Binder design against a MADF domain-containing protein

The surface that the binder covered on this ecdysozoan MADF domain-containing protein was mostly helical, with a stretch of loop near the chain's end. It offered aromatic and aliphatic side chains alongside several polar and charged ones.

Target sequence: MEEMQQHNMSWIEVQFLKKAVDILCQCRQTLMCTYVFAYYLKKNNQSLIFEENQKDLETATETLSEYLERDITSENLADIKQKVQDKYRYCEKRRKALLDHVHEGYEKDWWEYTIN

Starting minibinder, 85 residues: DANYIFLQKIPAEIAEKVLNNYGLSFKEEISKVDNDKDFEKMSTRVIKEVIKRDKARGGHMSKKEIIALAGALYFLWQYVKILRQ

Folding the sequences together gives this model.
């Protein structure tokens, strides 16, 4: 009985942190790829929108990372979990928005590059 | 994630163009690469060769440009691995 309750609490806590770390990793991988893309990108109206989307994801990713570095206690667990959940959901939304914009720009030939 | 795979394609195309501008073929270079260790050796050699050929043309590659090329080659390799699956 105590063993099942302990495993359920531990499993739920580990799953939640694992999901947050997974989203953080995905966002960092996406951002790393965007820095290569951005280096070769000529400035135009669409590249300015891309840069805004990139900065937004960067900020959200750094905030999520900071939440995951906090000491978790029995007193603050519920608060930290809520902040982490809200932030990684926001990170997912902004990552998708950034990727969708890049894809649309490729299909519509918006992106101009500094190399031939 | 389909859109992330798509994002990798753009740096991959850029990497191929950069190599072609220096008379190098990624297709030839990647044909000898079977794993991540082979890729690391190949990418180091290719980057050194690009730097050498750029100097021969009177150019100078900045540290930032070298890092960008290394990143582009890395994402090209990630994309190739997906295609080989």
């Amino acid at each position: 009985m105590e063993e099942m309750q302990q495993h359920n609490m531990s499993w739920i806590e580990v799953q939640f942190l694992k999901k947050a770390v997974d989203i953080l990793c995905q966002c960092r991988q996406t951002l790393m790829c965007t820095y290569v893309f951005a280096y070769y990108l000529k400035k135009n109206n669409q590249s300015l929108i891309f840069e805004e989307n990139q900065k937004d994801l960067e900020t959200a990713t750094e905030t999520l990372s900071e939440y995951l570095e906090r000491d978790i206690t029995s007193e603050n667990l519920a608060d930290i979990k809520q902040k982490v959940q809200d932030k990684y959901r926001y990170c997912e939304k902004r990552r998708k928005a950034l990727l969708d914009h890049v894809h649309e720009g490729y299909e519509k030939d918006w992106w101009e590059y500094t190399i031939n | 994630d389909a859109n992330y795979i798509f994002l990798q394609k753009i740096p991959a195309e850029i990497a191929e163009k950069v190599l072609n501008n220096y008379g190098l073929s990624f297709k030839e270079e990647i044909s000898k690469v079977d794993n991540d260790k082979d890729f690391e050796k190949m990418s180091t050699r290719v980057i050194k060769e690009v730097i050498k050929r750029d100097k021969a043309r009177g150019g100078h590659m900045s540290k930032k440009e070298i890092i960008a090329l290394a990143g582009a080659l890395y994402f090209l390799w990630q994309y190739v691995k997906i295609l080989r699956q």

Binder helix 1 ran from the target's R95 and L99, past C33, F37 and Y106, to I115. Binder helix 4 lay against the target's M32, V36, Y39 and Y40. All structures and binding outcomes here were computer predictions, not measurements. Every change was made in the binder, and each design was compared with the working design, the best one up to that point.

1. The first design changed I14->R in helix 1, where isoleucine had rested against the target's Y40, Y113 and I115. The change was predicted to weaken binding greatly, and the starting sequence remained the working design. The variant could not be placed reliably on the target. A long, charged side chain was probably hard to accommodate among these aromatic and aliphatic neighbours.

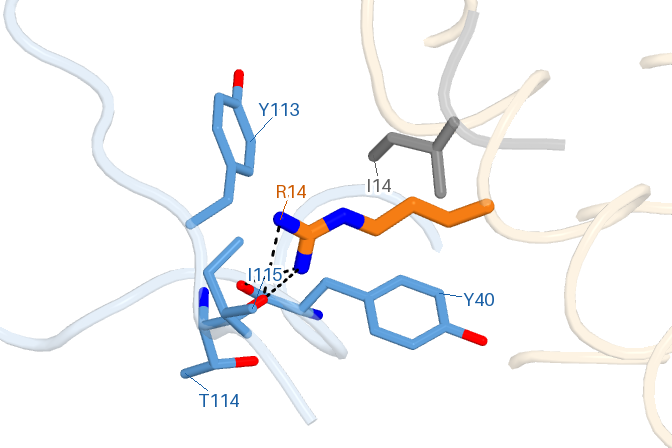
I14->R near target Y40, Y113 and I115, with the old side chain in gray, the new one in orange and target residues in blue. Only one of the repeated predictions is pictured each time, with dashes for its possible hydrogen bonds; the text goes by what most predictions agree on, which may be fewer bonds.

2. This design combined I14->R with E65->Q and A72->L in helix 4. I14 had met target Y40, Y113 and I115, E65 had leaned on Y39, and A72 had grazed V36. The variant was expected to bind far less tightly and was dropped. Its placement was again uncertain. The arginine alone could have accounted for this, so little was learned about the other changes.

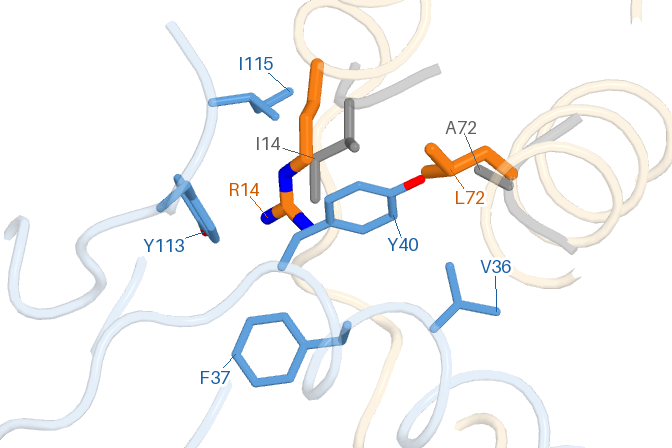
I14->R and A72->L, overlaid on the earlier design's pose, with target V36, F37, Y40, Y113 and I115.

3. Next came V18->A, A68->I and F75->Y. V18 had touched target I115, A68 had sat against Y39 and Y40, and F75 had covered M32, C33 and V36. The set was predicted to be highly detrimental and was discarded. No dependable binding geometry emerged. Lost contact at 18, crowding at 68 or a hydroxyl on a nonpolar patch at 75 could each have contributed.

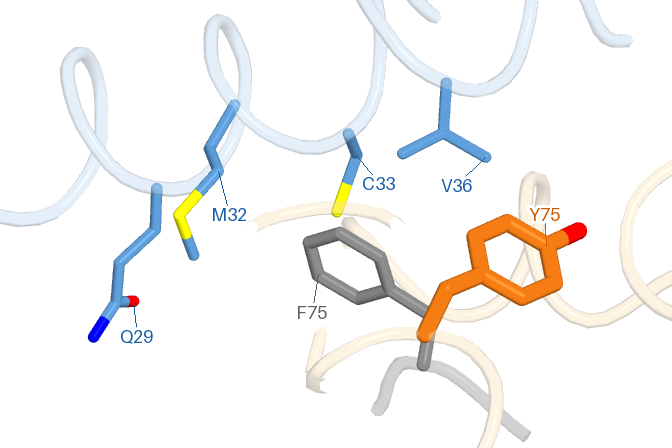
F75->Y beside target Q29, M32, C33 and V36.

4. F6->Y added a hydroxyl to a helix 1 ring that had lain against target H103 and Y106. The binder's modelled hold became much weaker, and F6 stayed. Tyrosine kept both partners, but contacts shifted along the helix, and binder E13 lost its hydrogen bond to target Y106. The longer, more polar side chain may have disturbed the helix's seating, though the contacts did not clearly explain so large a loss.

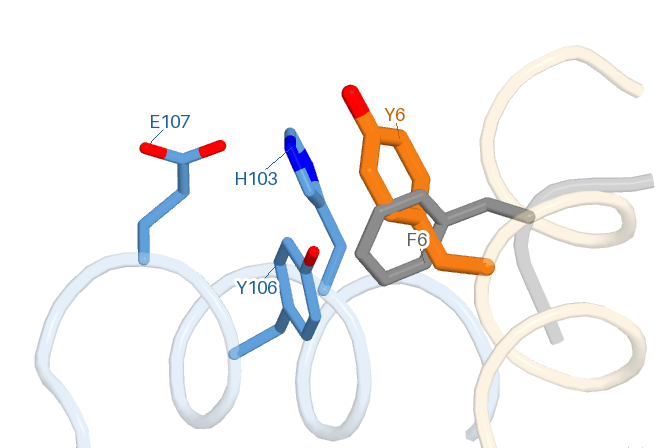
F6->Y with target H103, Y106 and E107.

5. I10->V, K64->E and L69->A were made together. I10 had contacted target F37, Y106 and Y113, K64 had lain along Y39, and L69 had formed a backbone hydrogen bond with Y40. The changes were predicted to weaken binding sharply and were not kept. With no trustworthy model of the complex, the effects of trimming the nonpolar side chains and reversing a charge could not be separated.

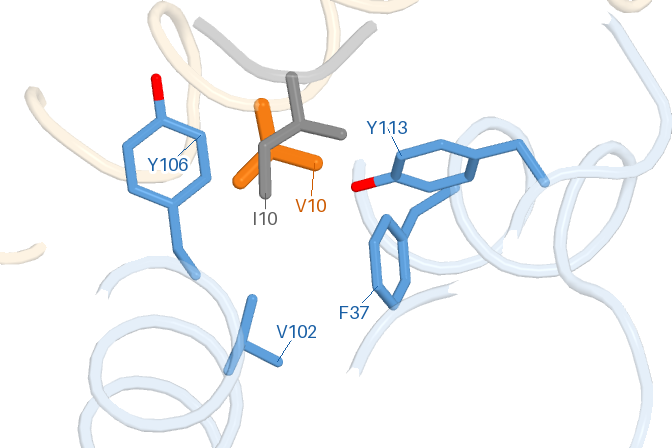
I10->V among target F37, V102, Y106 and Y113.

6. P11->L replaced a proline within helix 1 that had touched target C33 and V36. The variant was expected to bind far more tightly and became the working design. Leucine kept those partners and reached F37. Binder L7 also gained F37 and Y4 gained C33, while I10 lost Y113 and K64 eased away from Y39. Leucine probably filled this hydrophobic patch better, and it restored the backbone NH that proline lacks, which may have steadied the helix.

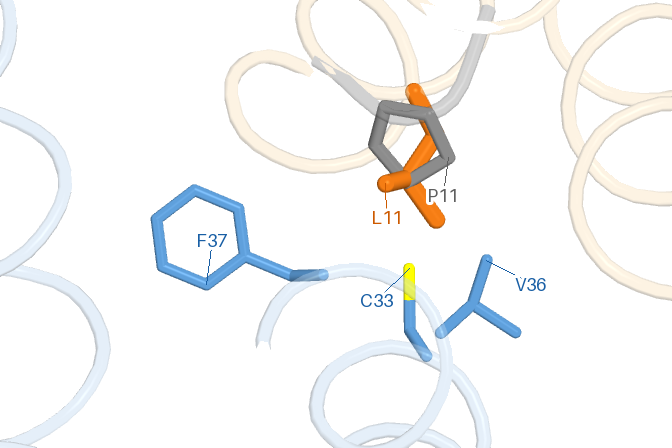
P11->L facing target C33, V36 and F37.

7. This design introduced F6->L, Q8->L and L76->G. F6 had rested on target H103 and Y106, Q8 had only brushed C33, and L76 had made no lasting target contact. The set was predicted to be beneficial, and all three changes joined L11 in the working design. Each position kept its previous level of contact. Nearby, binder Y4 gained target L99, L7 gained V102 and I10 regained Y113, although Y4 lost T30 and hydrogen bonds to H103 and Y106 disappeared. Helix 1 may have settled into better nonpolar packing, but no single change could be credited.

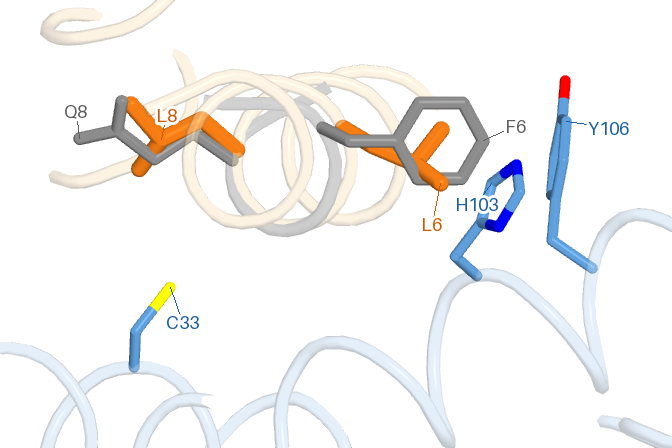
F6->L and Q8->L with target C33, H103 and Y106.

8. Y4->F, I10->W and E65->W came next. Y4 had met target Q29, C33 and L99, I10 had met F37, Y106 and Y113, and E65 had touched Y39. The modelled hold was weaker, so the set was rejected. All three positions kept their partners, and W10 also reached target W111. However, binder L6 lost Y106, L7 lost V102 and I14 lost Y113. The bulky indole at 10 may have propped its neighbours off the surface, though the other changes could have shared responsibility.

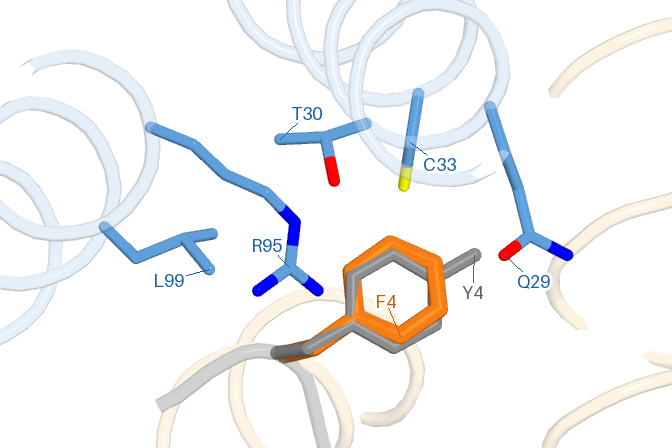
Y4->F near target Q29, T30, C33, R95 and L99.

9. L7->K altered a helix 1 leucine nestled among target C33, T34, F37, L99 and V102. The change was predicted to weaken binding severely, and L7 stayed. Lysine lost L99 and V102, and binder Y4 and I10 also shed contacts. Binder N3 and E13 regained hydrogen bonds to target H103 and Y106, apparently without compensating. A charged amino group was probably costly in this largely nonpolar pocket.

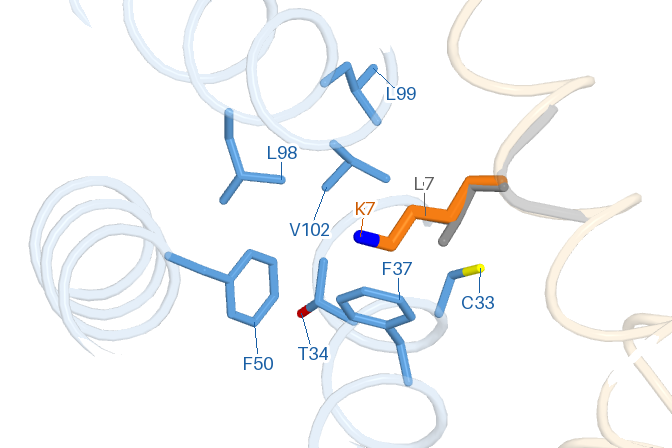
L7->K among target C33, T34, F37, L99 and V102.

10. K9->A, E65->A and L69->Q were combined. K9 had skimmed target Y106, E65 had leaned on Y39, and L69 had hydrogen-bonded to Y40 through the backbone. The variant was expected to bind about as well as the working design, which was retained. A9 made no consistent contact, A65 only grazed Y39 and Y40, and Q69 kept the hydrogen bond. The original side chains seemed to contribute little.

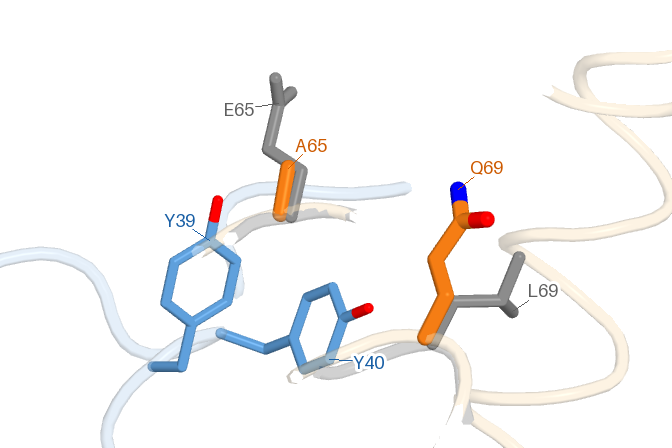
E65->A and L69->Q beside target Y39 and Y40.

11. I14->V shortened the side chain that met target Y40, Y113 and I115. The change was predicted to be essentially neutral and was not adopted. Valine lost Y113 but kept the others, suggesting that a smaller uncharged residue covered enough of this site.

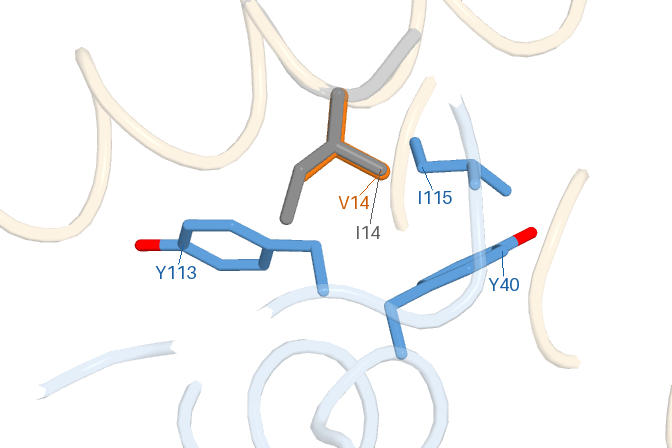
I14->V with target Y40, Y113 and I115.

12. K17->H replaced a helix 1 lysine that had lain against target I115. The modelled hold was about the same, and K17 stayed. Histidine made the same contact, so lysine's charge and length were probably unimportant beside this loop.

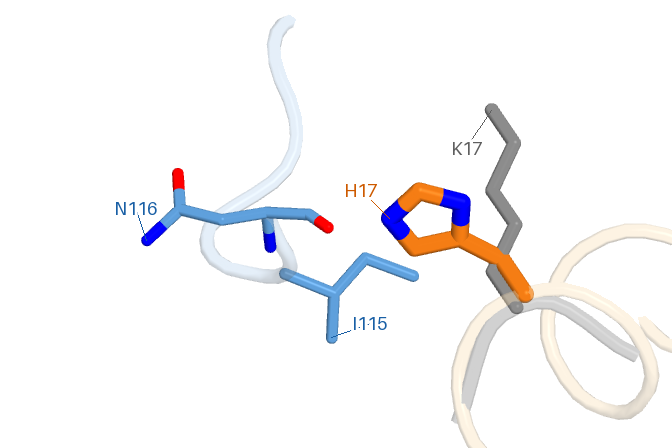
K17->H next to target I115 and N116.

13. L69->F changed the helix 4 residue whose backbone bonded to target Y40. It was predicted to leave binding much as it was and was not carried forward. The hydrogen bond persisted, and binder K17 picked up target N116. The ring found no new partner, consistent with an interaction made by the main chain.

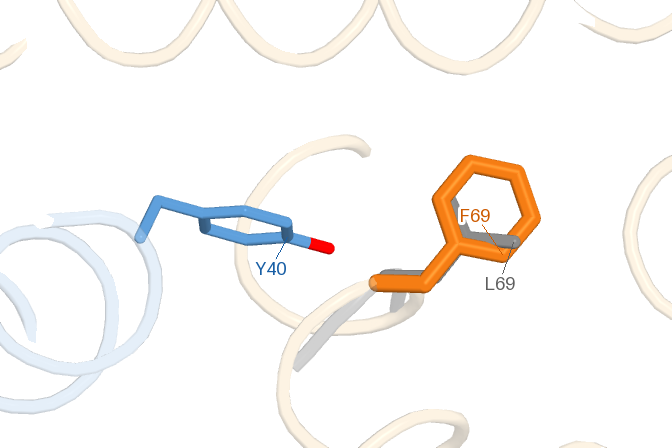
L69->F beside target Y40.

14. I14->M put a flexible, unbranched side chain where isoleucine had touched target Y40, Y113 and I115. The variant was expected to bind about equally well, and I14 remained. Methionine kept all these partners, and binder K17 again reached target N116. One hydrophobic shape apparently served as well as another.

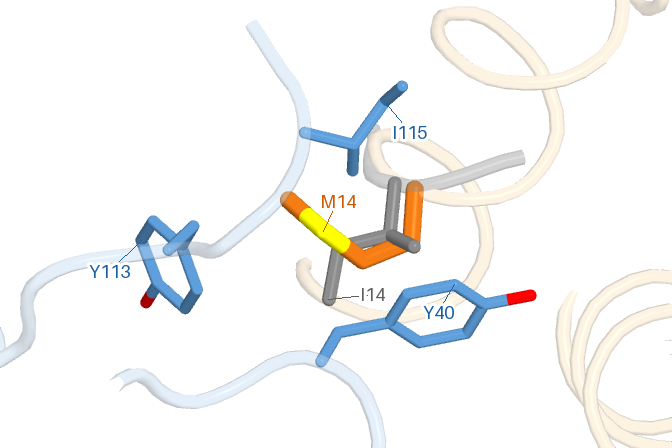
I14->M among target Y40, Y113 and I115.

15. E65->R reversed the charge of a helix 4 residue resting on target Y39. The change was predicted to be roughly neutral and was set aside. Arginine made only glancing contact with Y39 and N116, suggesting a peripheral position where charge mattered little.

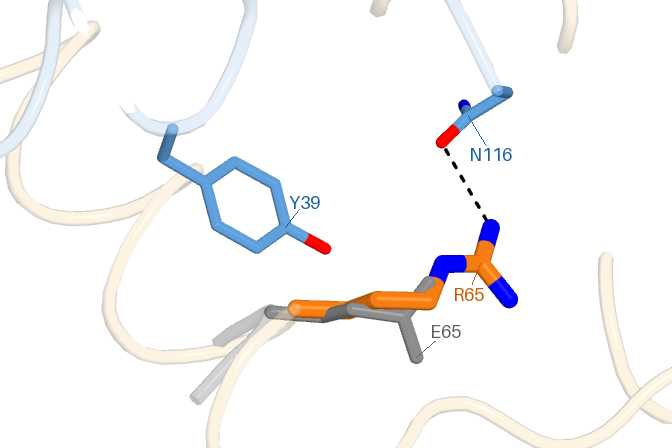
E65->R near target Y39 and N116.

16. I14->Q, K17->L and E65->D were made together. I14 had contacted target Y40, Y113 and I115, K17 had touched I115, and E65 had touched Y39. The modelled hold was essentially unchanged, and the working design stood. Q14 lost I115, L17 touched both I115 and N116, and D65 hydrogen-bonded to Y39 through backbone and side chain. Position 14 evidently tolerated an uncharged polar residue here, although gains and losses may have cancelled.

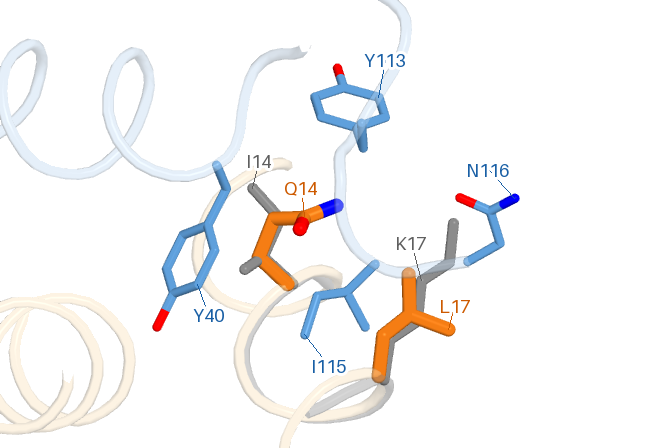
I14->Q and K17->L with target Y40, Y113, I115 and N116.

17. This design made L7->I, L8->I and K64->V. L7 had sat among target C33, T34, F37, L99 and V102, while L8 had brushed C33 and K64 had brushed Y39. The changes were predicted to leave binding about as it was and were not kept. Binder I7 and Y4 both lost target L99, I8 remained marginal, and V64 settled against Y39. Unlike lysine, isoleucine kept V102 and left the pocket nonpolar, which probably explained the tolerance.

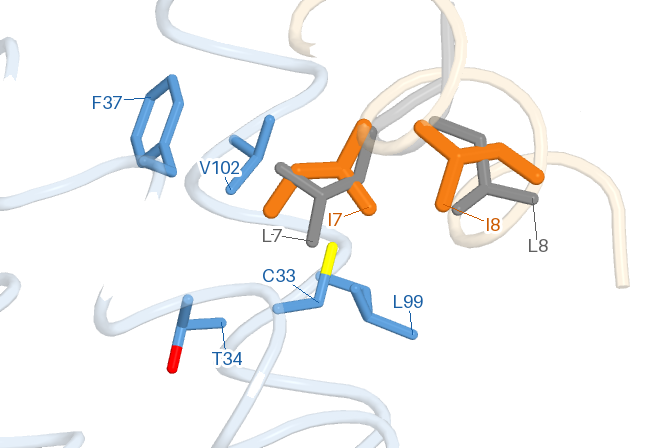
L7->I and L8->I near target C33, T34, F37, L99 and V102.

18. I10->T placed a smaller, polar residue where isoleucine had met target F37, Y106 and Y113. The variant was expected to bind about as tightly, and I10 stayed. Threonine lost Y106 but kept F37 and Y113, which seemed sufficient. This cast doubt on the similarly sized valine as the cause of the predicted loss in design 5, although that design had a different background.

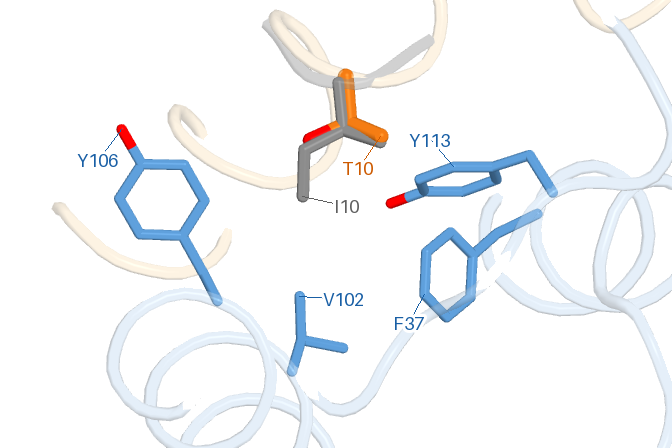
I10->T among target F37, V102, Y106 and Y113.

The best design overall was design 7, carrying F6->L, Q8->L, P11->L and L76->G. Its interface was modelled with confidence, and it was predicted to bind far better than the starting sequence.

Final sequence: DANYILLLKILAEIAEKVLNNYGLSFKEEISKVDNDKDFEKMSTRVIKEVIKRDKARGGHMSKKEIIALAGALYFGWQYVKILRQ

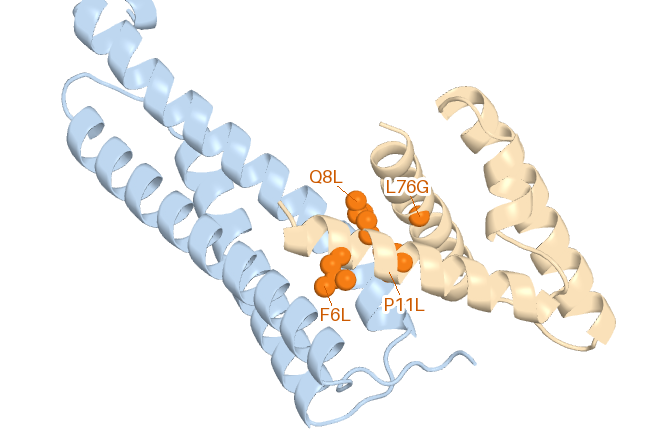
The whole final complex, with the target in pale blue, the binder in pale orange and side chains that differ from the start as orange spheres.

For this target, the predictions favored a well-seated helix 1 presenting aliphatic side chains to the patch around target C33, V36, F37, L99 and V102. The clearest preferences were leucine over proline at binder position 11 and leucine or isoleucine at 7. Leucine at 6 belonged to the best combination. Binder position 10 accepted isoleucine or threonine, and 14 accepted several uncharged residues.

Binder Y4, A68 and F75 completed the packing but were never changed alone. The salt bridge from binder D1 to target R95 and the hydrogen bond from binder N3 to target D100 went untested. Binder positions 17, 65 and 69 were permissive, and extra contacts there brought no predicted gain.

The predictions argued against lysine at 7 and, in the starting background, against arginine at 14 and tyrosine at 6. Less firmly, they discouraged tryptophan at 10. Overall, they favored close nonpolar fit at the centre of the interface over additional hydrogen bonds at its edge.